# Side chains at a minibinder interface

The starting design is a 63-residue minibinder that rests two helices and their neighbouring loops against a nuclear transport factor 2 family protein from Bacteroidota.

Target: MKHHSLKPVYLLLIFFASFTVSAQHTDSVTVRKSVDNFVQAFNALSWEPFRNSFTHDATIFFPDWEHASRRTGINEIENTWLQLFPEFKDKANTLKLNIDPKDILIQVFGNSAIVTFHLGNGEKYIARRTLIMVNENNTWKIAHLHASYVMKEE

Starting design: MKEEEIREYFKKVKEKNGILENTAKIMLELAFKLPEDASKEAVKDVADEYLAFVGLPYPDLDD

Predicted structure:
């Protein structure tokens, strides 16, 4: 009996493991693309692509006292977000934002992902963002956004 | 700083850095809650904290 031959079971397991790794890598790439599209829509103040980044039942914690209560569902998110950034609906507006995520980490757990990143340059503050993303019909959407920031102590 | 000086400061900051109209309005409203004799540094700290809230890159706040 050849002791170097792989049994069919081992070949199937190797093949399965390769598909599993490839699927996780592909999911990380598609999650990243969804994050990039969200940031691009925010920077462009393009409301429809921006709101479409969220699940219907998404939740947000905003980082400020005036909006400290959890926002639940796309309608509450829209109302709060447009209060903060009414320029999303202002056709006369020509300005854009320059949100630039740093240190992006993507962790995939089946049909869910955790995405974390920083905003700001780290000199006076660090803003932190956490996205919980879910795969809905082959589209990665934000189910939860948590925002916070820490000011540098003087 | 007097109210007019604060208005002029945030007008310059907004134009220099391309800050959204509503963002600049909120910064101004927060700065008006400071004591009447608040320093320029206290006014800049209000702007810095609101920029941290939004997560924008640090702007040039110098005149």
């Amino acid at each position: 009996m050849k002791h170097h031959s792989l049994k069919p079971v081992y070949l199937l397991l190797i093949f399965f493991a390769s598909f599993t790794v490839s699927a996780q890598h592909t999911d990380s790439v598609t999650v990243r693309k969804s994050v990039d599209n969200f940031v691009q829509a925010f920077n462009a103040l393009s409301w429809e692509p921006f709101r479409n980044s969220f699940t219907h039942d998404a939740t947000i914690f905003f980082p400020d006292w005036e909006h400290a209560s959890r926002r639940t569902g796309i309608n509450e998110i829209e109302n709060t977000w447009l209060q903060l950034f009414p320029e999303f609906k202002d056709k006369a507006n020509t300005l854009k934002l320059n949100i630039d995520p740093k240190d992006i980490l993507i962790q995939v757990f089946g049909n869910s992902a955790i995405v974390t990143f920083h905003l700001g340059n780290g000199e006076k503050y660090i803003a932190r963002r956490t996205l919980i993303m879910v795969n809905e019909n082959n589209t990665w959407k934000i189910a939860h956004l948590h925002a916070s920031y820490v000011m540098k102590e003087e | 700083m007097k109210e007019e000086e604060i208005r002029e400061y945030f007008k310059k900051v907004k134009e220099k850095n391309g800050i959204l109209e509503n963002t600049a309005k909120i910064m101004l409203e927060l700065a008006f809650k400071l004591p009447e004799d608040a320093s320029k540094e206290a006014v800049k700290d209000v702007a810095d904290e609101y920029l941290a809230f939004v997560g924008l890159p640090y702007p040039d706040l110098d005149d």

Binder Leu20, in a loop, lies among target Leu45, Glu87, Leu95 and Leu97. Binder Glu21 and Asn22 open helix 2 with backbone hydrogen bonds to target Glu87. Helix 3 sets Asp48 beside target Lys124, and Glu49 and Phe53 against target Tyr149. The next loop brings Leu56 to target Leu97.

All structures and outcomes here come from computation, with nothing measured in a lab. Each step modifies the baseline, the best design so far.

## The helices and their flanking loops

Step 1. What do N22R and F53L do together?

Prediction: The variant ranks worse, so the start remains the baseline. Binder Asn22 normally hydrogen-bonds to the backbone of target Gln83 and Leu84, while binder Phe53 covers target Pro63, Asp64, Leu84 and Tyr149. Either swap could disturb that fit, but the variant cannot be placed reliably.

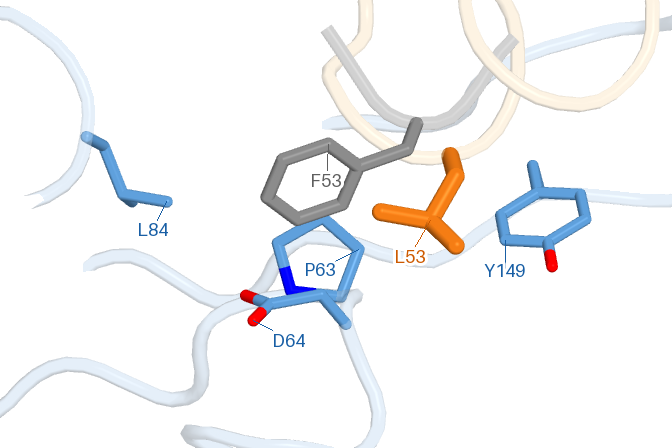
F53L is shown near target Pro63, Asp64, Leu84 and Tyr149, with the old side chain gray, the new one orange and target residues blue. Only one of the repeated predictions is pictured each time, with dashes for its possible hydrogen bonds; the text follows the consensus of the predictions, so the two can differ.

Step 2. How do D48E and Y58E affect the design?

Prediction: It ranks far better and becomes the baseline. In helix 3, Glu48 keeps the salt bridge to target Lys124. In the loop, Glu58 gives up tyrosine's hydrogen bond to that lysine but lies against it and target Tyr125. Flexible acidic side chains may suit the lysine, although Glu58 also approaches the like charge of target Glu123. Neither swap can be credited alone.

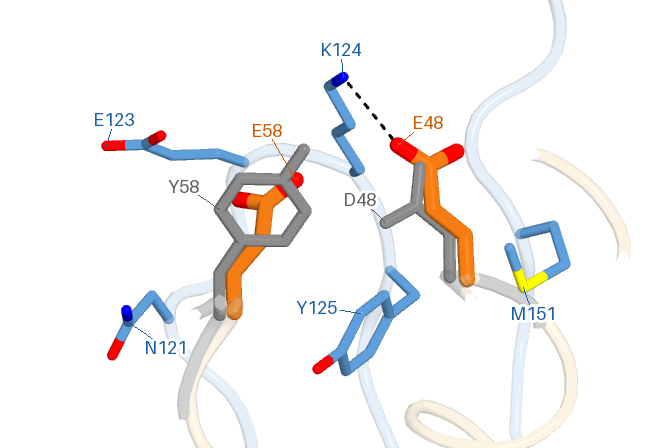
D48E and Y58E are shown with target Asn121, Glu123, Lys124, Tyr125 and Met151.

Step 3. What follows from N22H and L28R in helix 2?

Prediction: Predicted binding is weaker, and the pair is dropped. Binder His22 retains asparagine's hydrogen bond to the backbone of target Gln83 but loses the one to Leu84, suggesting that the small amide fits better. Binder position 28 makes no lasting target contact with either side chain.

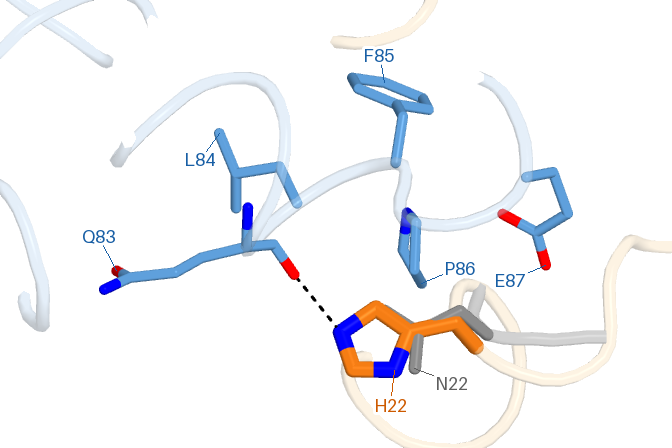
N22H appears beside target residues Gln83 through Glu87.

Step 4. How does helix 3 respond to E48T and E49G?

Prediction: The swaps are predicted to be very harmful and are not kept. Binder Thr48 touches target Lys124 and Met151 but cannot form the salt bridge. Binder Gly49 loses glutamate's hydrogen bond to target Tyr149 and most of its packing. Glycine may also loosen the helix.

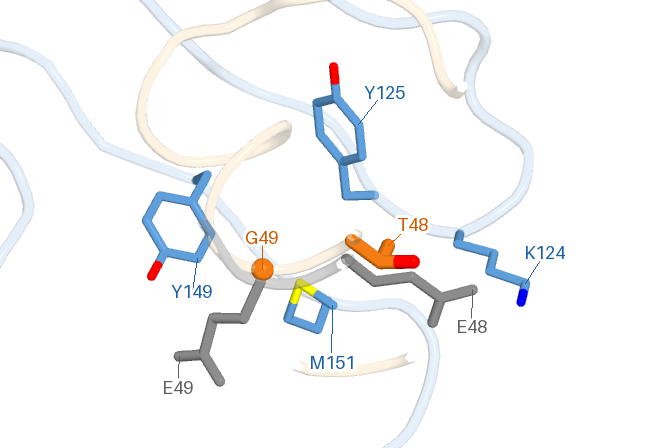
E48T and E49G are shown with target Lys124, Tyr125, Tyr149 and Met151.

Step 5. What about F53V and V54A, further along that helix?

Prediction: Predicted binding is greatly reduced, so the baseline stays. Binder Val53 keeps the backbone hydrogen bond to target Arg129 but no longer reaches Leu84. Binder Ala54 only grazes target Phe85, where valine sits snugly. The smaller side chains probably leave this hydrophobic surface poorly covered.

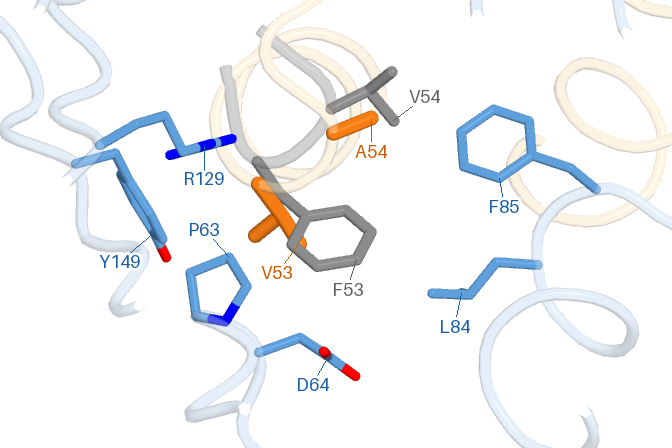
F53V and V54A appear among target Pro63, Asp64, Leu84, Phe85, Arg129 and Tyr149.

Step 6. What happens with the loop swaps L20K and E58A?

Prediction: The variant ranks far worse and is set aside. It has no dependable placement, so only the old contacts offer clues. Lysine brings charge to a position surrounded by target leucines, and alanine has less to lay against target Lys124 and Tyr125.

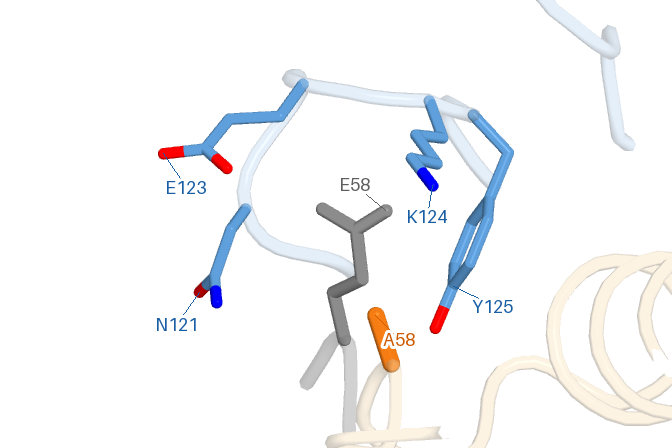
E58A is shown near target Asn121, Glu123, Lys124 and Tyr125, with the variant laid onto the earlier pose.

Step 7. How does the design fare with E21L and E58D?

Prediction: It is predicted to bind far worse, and neither swap stays. Binder Glu21 bonds to target Glu87 through its backbone, which leucine could also do, while Asp58 may be too short for glutamate's contacts. With the variant's position uncertain, the cause remains open.

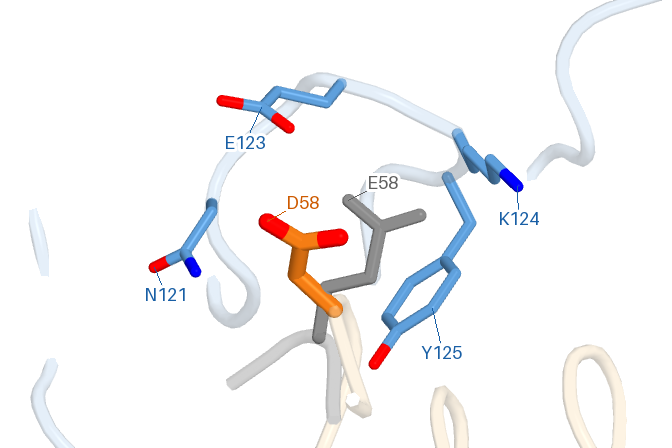
E58D, laid onto the earlier pose, appears with target Asn121, Glu123, Lys124 and Tyr125.

Step 8. What is the effect of E49D and Y50N in helix 3?

Prediction: Predicted binding is much weaker, and the baseline holds. No trustworthy complex emerges. Binder Asp49 may fall short of target Tyr149, glutamate's hydrogen-bond partner. Binder Tyr50 only brushes target Leu84, but its ring might support the binder's own fold.

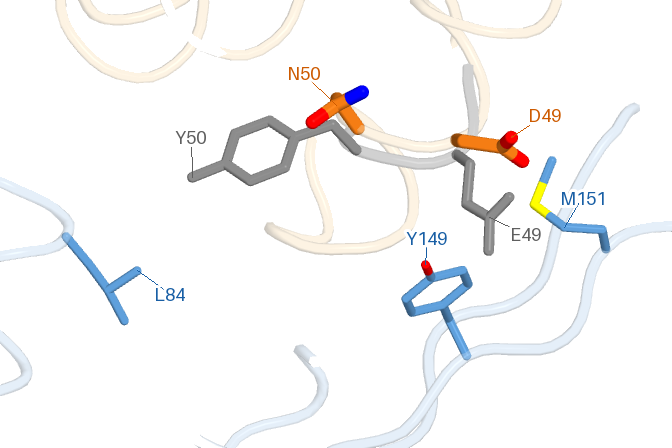
E49D and Y50N are shown with target Leu84, Tyr149 and Met151.

Step 9. Where do L20K and F53R leave the design?

Prediction: It ranks worse and is not carried forward. The binder sits differently, with Lys20 away from the leucine patch and skimming target Asp100, Lys102 and Asn121. Binder Arg53 leaves phenylalanine's site to form a salt bridge with target Glu87, touch Phe85 and hydrogen-bond to the Leu84 backbone. These contacts apparently do not repay the lost packing.

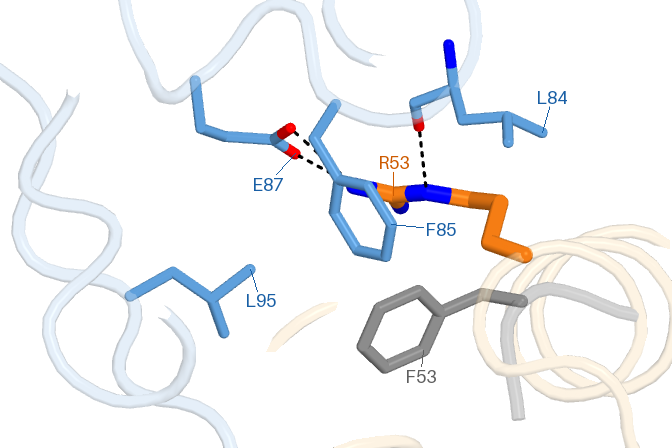
F53R appears near target Leu84, Phe85, Glu87 and Leu95, with the old binder laid onto the new pose.

Step 10. What comes of E21M with L56Y?

Prediction: The pair is predicted to be very harmful and is dropped. In the baseline, loop residue Leu56 nestles against target Leu97 and Ile99, where tyrosine may be too bulky. The variant's placement is unreliable, however, and losing binder Glu21 could also matter.

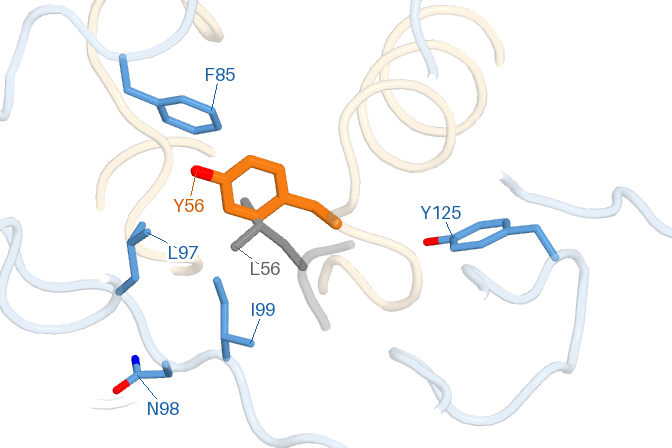
L56Y is shown with target Phe85, Leu97, Asn98, Ile99 and Tyr125.

## Helix 2 and the edge of the interface

Step 11. What do T23S and I26K do?

Prediction: Predicted binding is reduced, so the baseline is retained. Binder Thr23 and Ile26 only graze target Phe85 and Leu84, respectively. Ser23 makes no lasting contact, while Lys26 gains a salt bridge to target Glu66. Elsewhere, binder Asp45 replaces Glu48 as the charged partner of target Lys124, and binder Val54 loses its backbone bond to target Arg129. An added salt bridge does not guarantee a better rank.

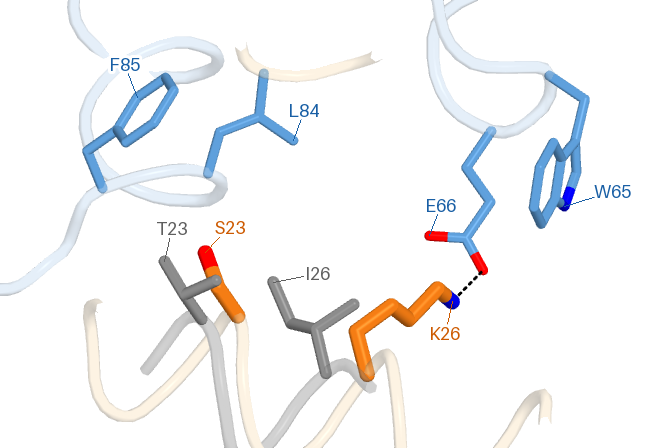
T23S and I26K appear with target Trp65, Glu66, Leu84 and Phe85.

Step 12. What do I19Y and F32L do?

Prediction: Predicted binding is greatly improved, and both swaps enter the baseline. Their own contacts do not explain it: loop residue Tyr19, like isoleucine, only brushes target Leu95, and binder position 32 stays off the interface. The effect may be indirect. Binder Leu20 gains contact with target Phe85, binder Glu48 settles against target Lys124, and binder Glu58 adds a backbone hydrogen bond to target Tyr125, although binder Val54 loses its bond to target Arg129.

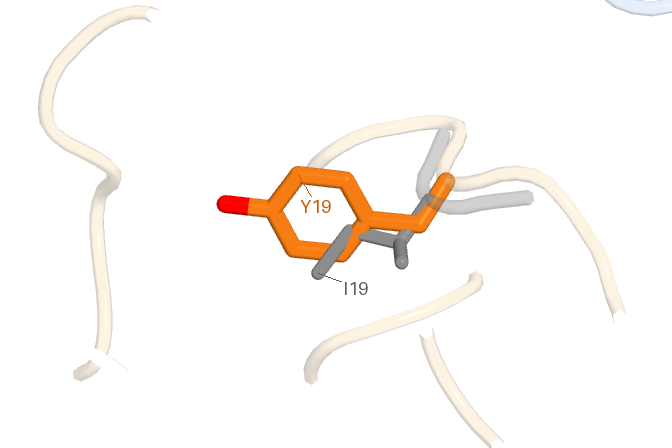
I19Y is shown with no target residue close enough to draw.

## The hydrophobic contacts

Step 13. How do F53H and P57H compare with the baseline?

Prediction: The variant ranks far worse and is discarded. Its binding position is unresolved. The more polar histidine may be a poor substitute for binder Phe53 against target Pro63, Leu84 and Tyr149. Replacing binder Pro57, which touches target Asn98, could also slacken the loop.

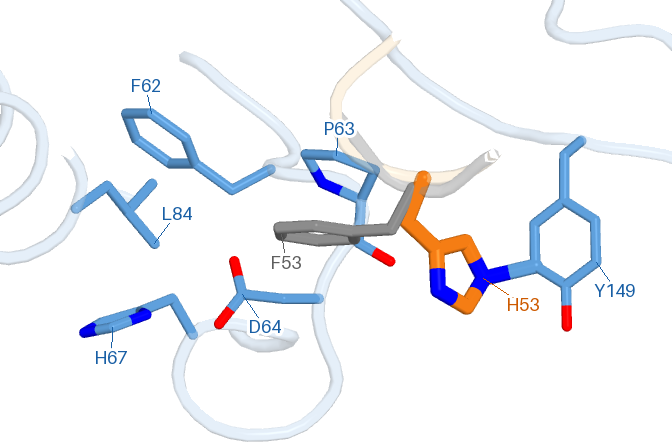
F53H appears among target Phe62, Pro63, Asp64, His67, Leu84 and Tyr149.

Step 14. How do Y19F and F53M compare?

Prediction: This design is predicted to bind better and becomes the baseline. Binder Met53 trades target Leu84 for Asp64 and Trp65, keeping Pro63, Tyr149 and the backbone bond to Arg129. Its flexible, nonpolar chain may follow this surface well. Binder Glu48 and Glu49 now touch target Tyr125, and the salt bridge to target Lys124 passes from binder Glu48 to Asp45. Binder Phe19 still only skims target Leu95, but its contribution cannot be separated.

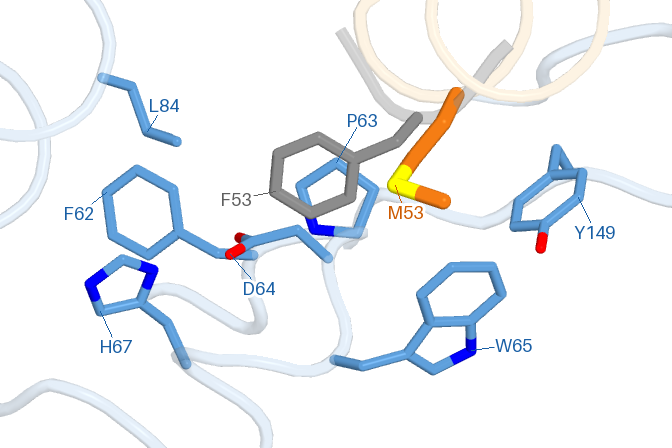
F53M appears among target Phe62, Pro63, Asp64, Trp65, His67, Leu84 and Tyr149.

Step 15. What results from the loop swaps L20S and L56V?

Prediction: Predicted binding is much weaker, and neither is kept. The binder shifts, and small, polar Ser20 holds none of leucine's contacts with target Leu45, Phe85, Glu87, Leu95 and Leu97. Binder Val56 meets target Tyr125 instead of Leu97 and Ile99. Both loops seem to lose their hydrophobic footing.

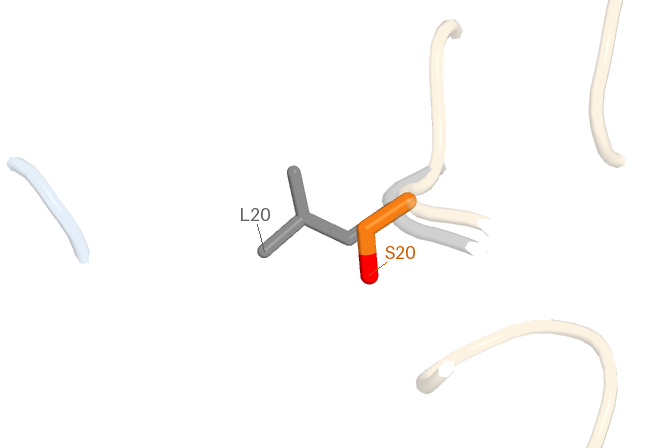
L20S is shown with the old binder laid onto the new pose and no target residue near enough to draw.

Step 16. What results from L20V and Y50F?

Prediction: The variant ranks far worse, leaving the baseline in place. Binder Val20 is hydrophobic yet loses steady contact with the leucine patch, suggesting that reach matters too. Binder Phe50 loses tyrosine's faint contact with target Leu84 and may share responsibility. The salt bridge to target Lys124 returns from binder Asp45 to Glu48.

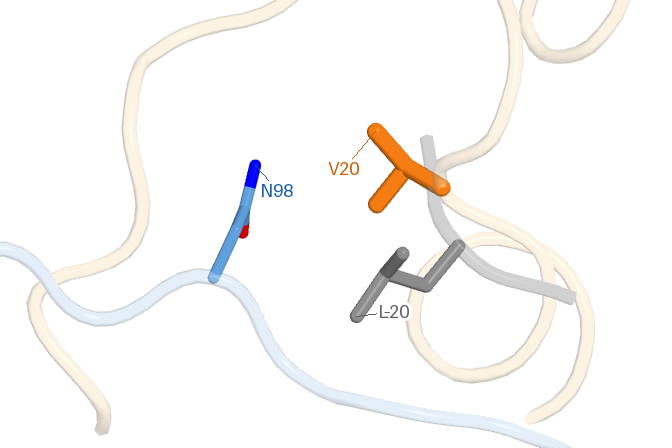
L20V is shown with target Asn98, the old binder laid onto the new pose.

## The whole interface

The best design comes from step 14 and carries I19F, F32L, D48E, F53M and Y58E relative to the start. It ranks far better than the start, and its interface is predicted with confidence.

Final design: MKEEEIREYFKKVKEKNGFLENTAKIMLELALKLPEDASKEAVKDVAEEYLAMVGLPEPDLDD

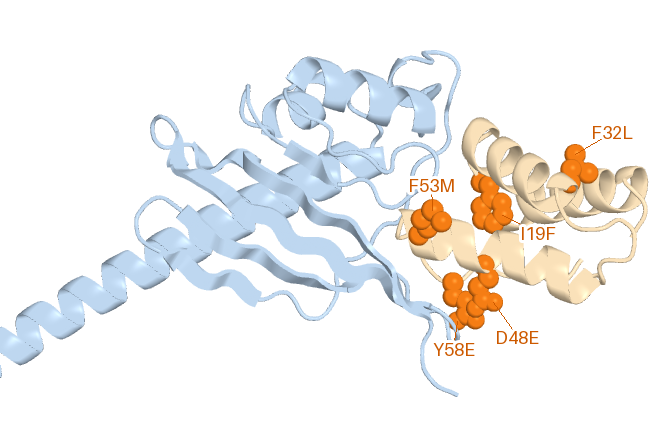
The final complex shows the target in pale blue, the binder in pale orange and side chains that differ from the start as orange spheres.

Because every step pairs two swaps, preferences at single positions are inferences. The predictions favor hydrophobic side chains with enough reach: binder Leu20 at the target patch around Phe85 and Leu95, binder Leu56 against target Leu97 and Ile99, and methionine or phenylalanine at binder position 53, beside target Pro63 and Tyr149.

Around these, they favor binder Asn22 for bonding to the target backbone, binder Glu49 for bonding to target Tyr149, and acidic binder residues Asp45, Glu48 and Glu58 around the target's Lys124 loop. They argue against shortening or charging the hydrophobic anchors, putting a bulky ring at binder position 56, and trimming the interface glutamates.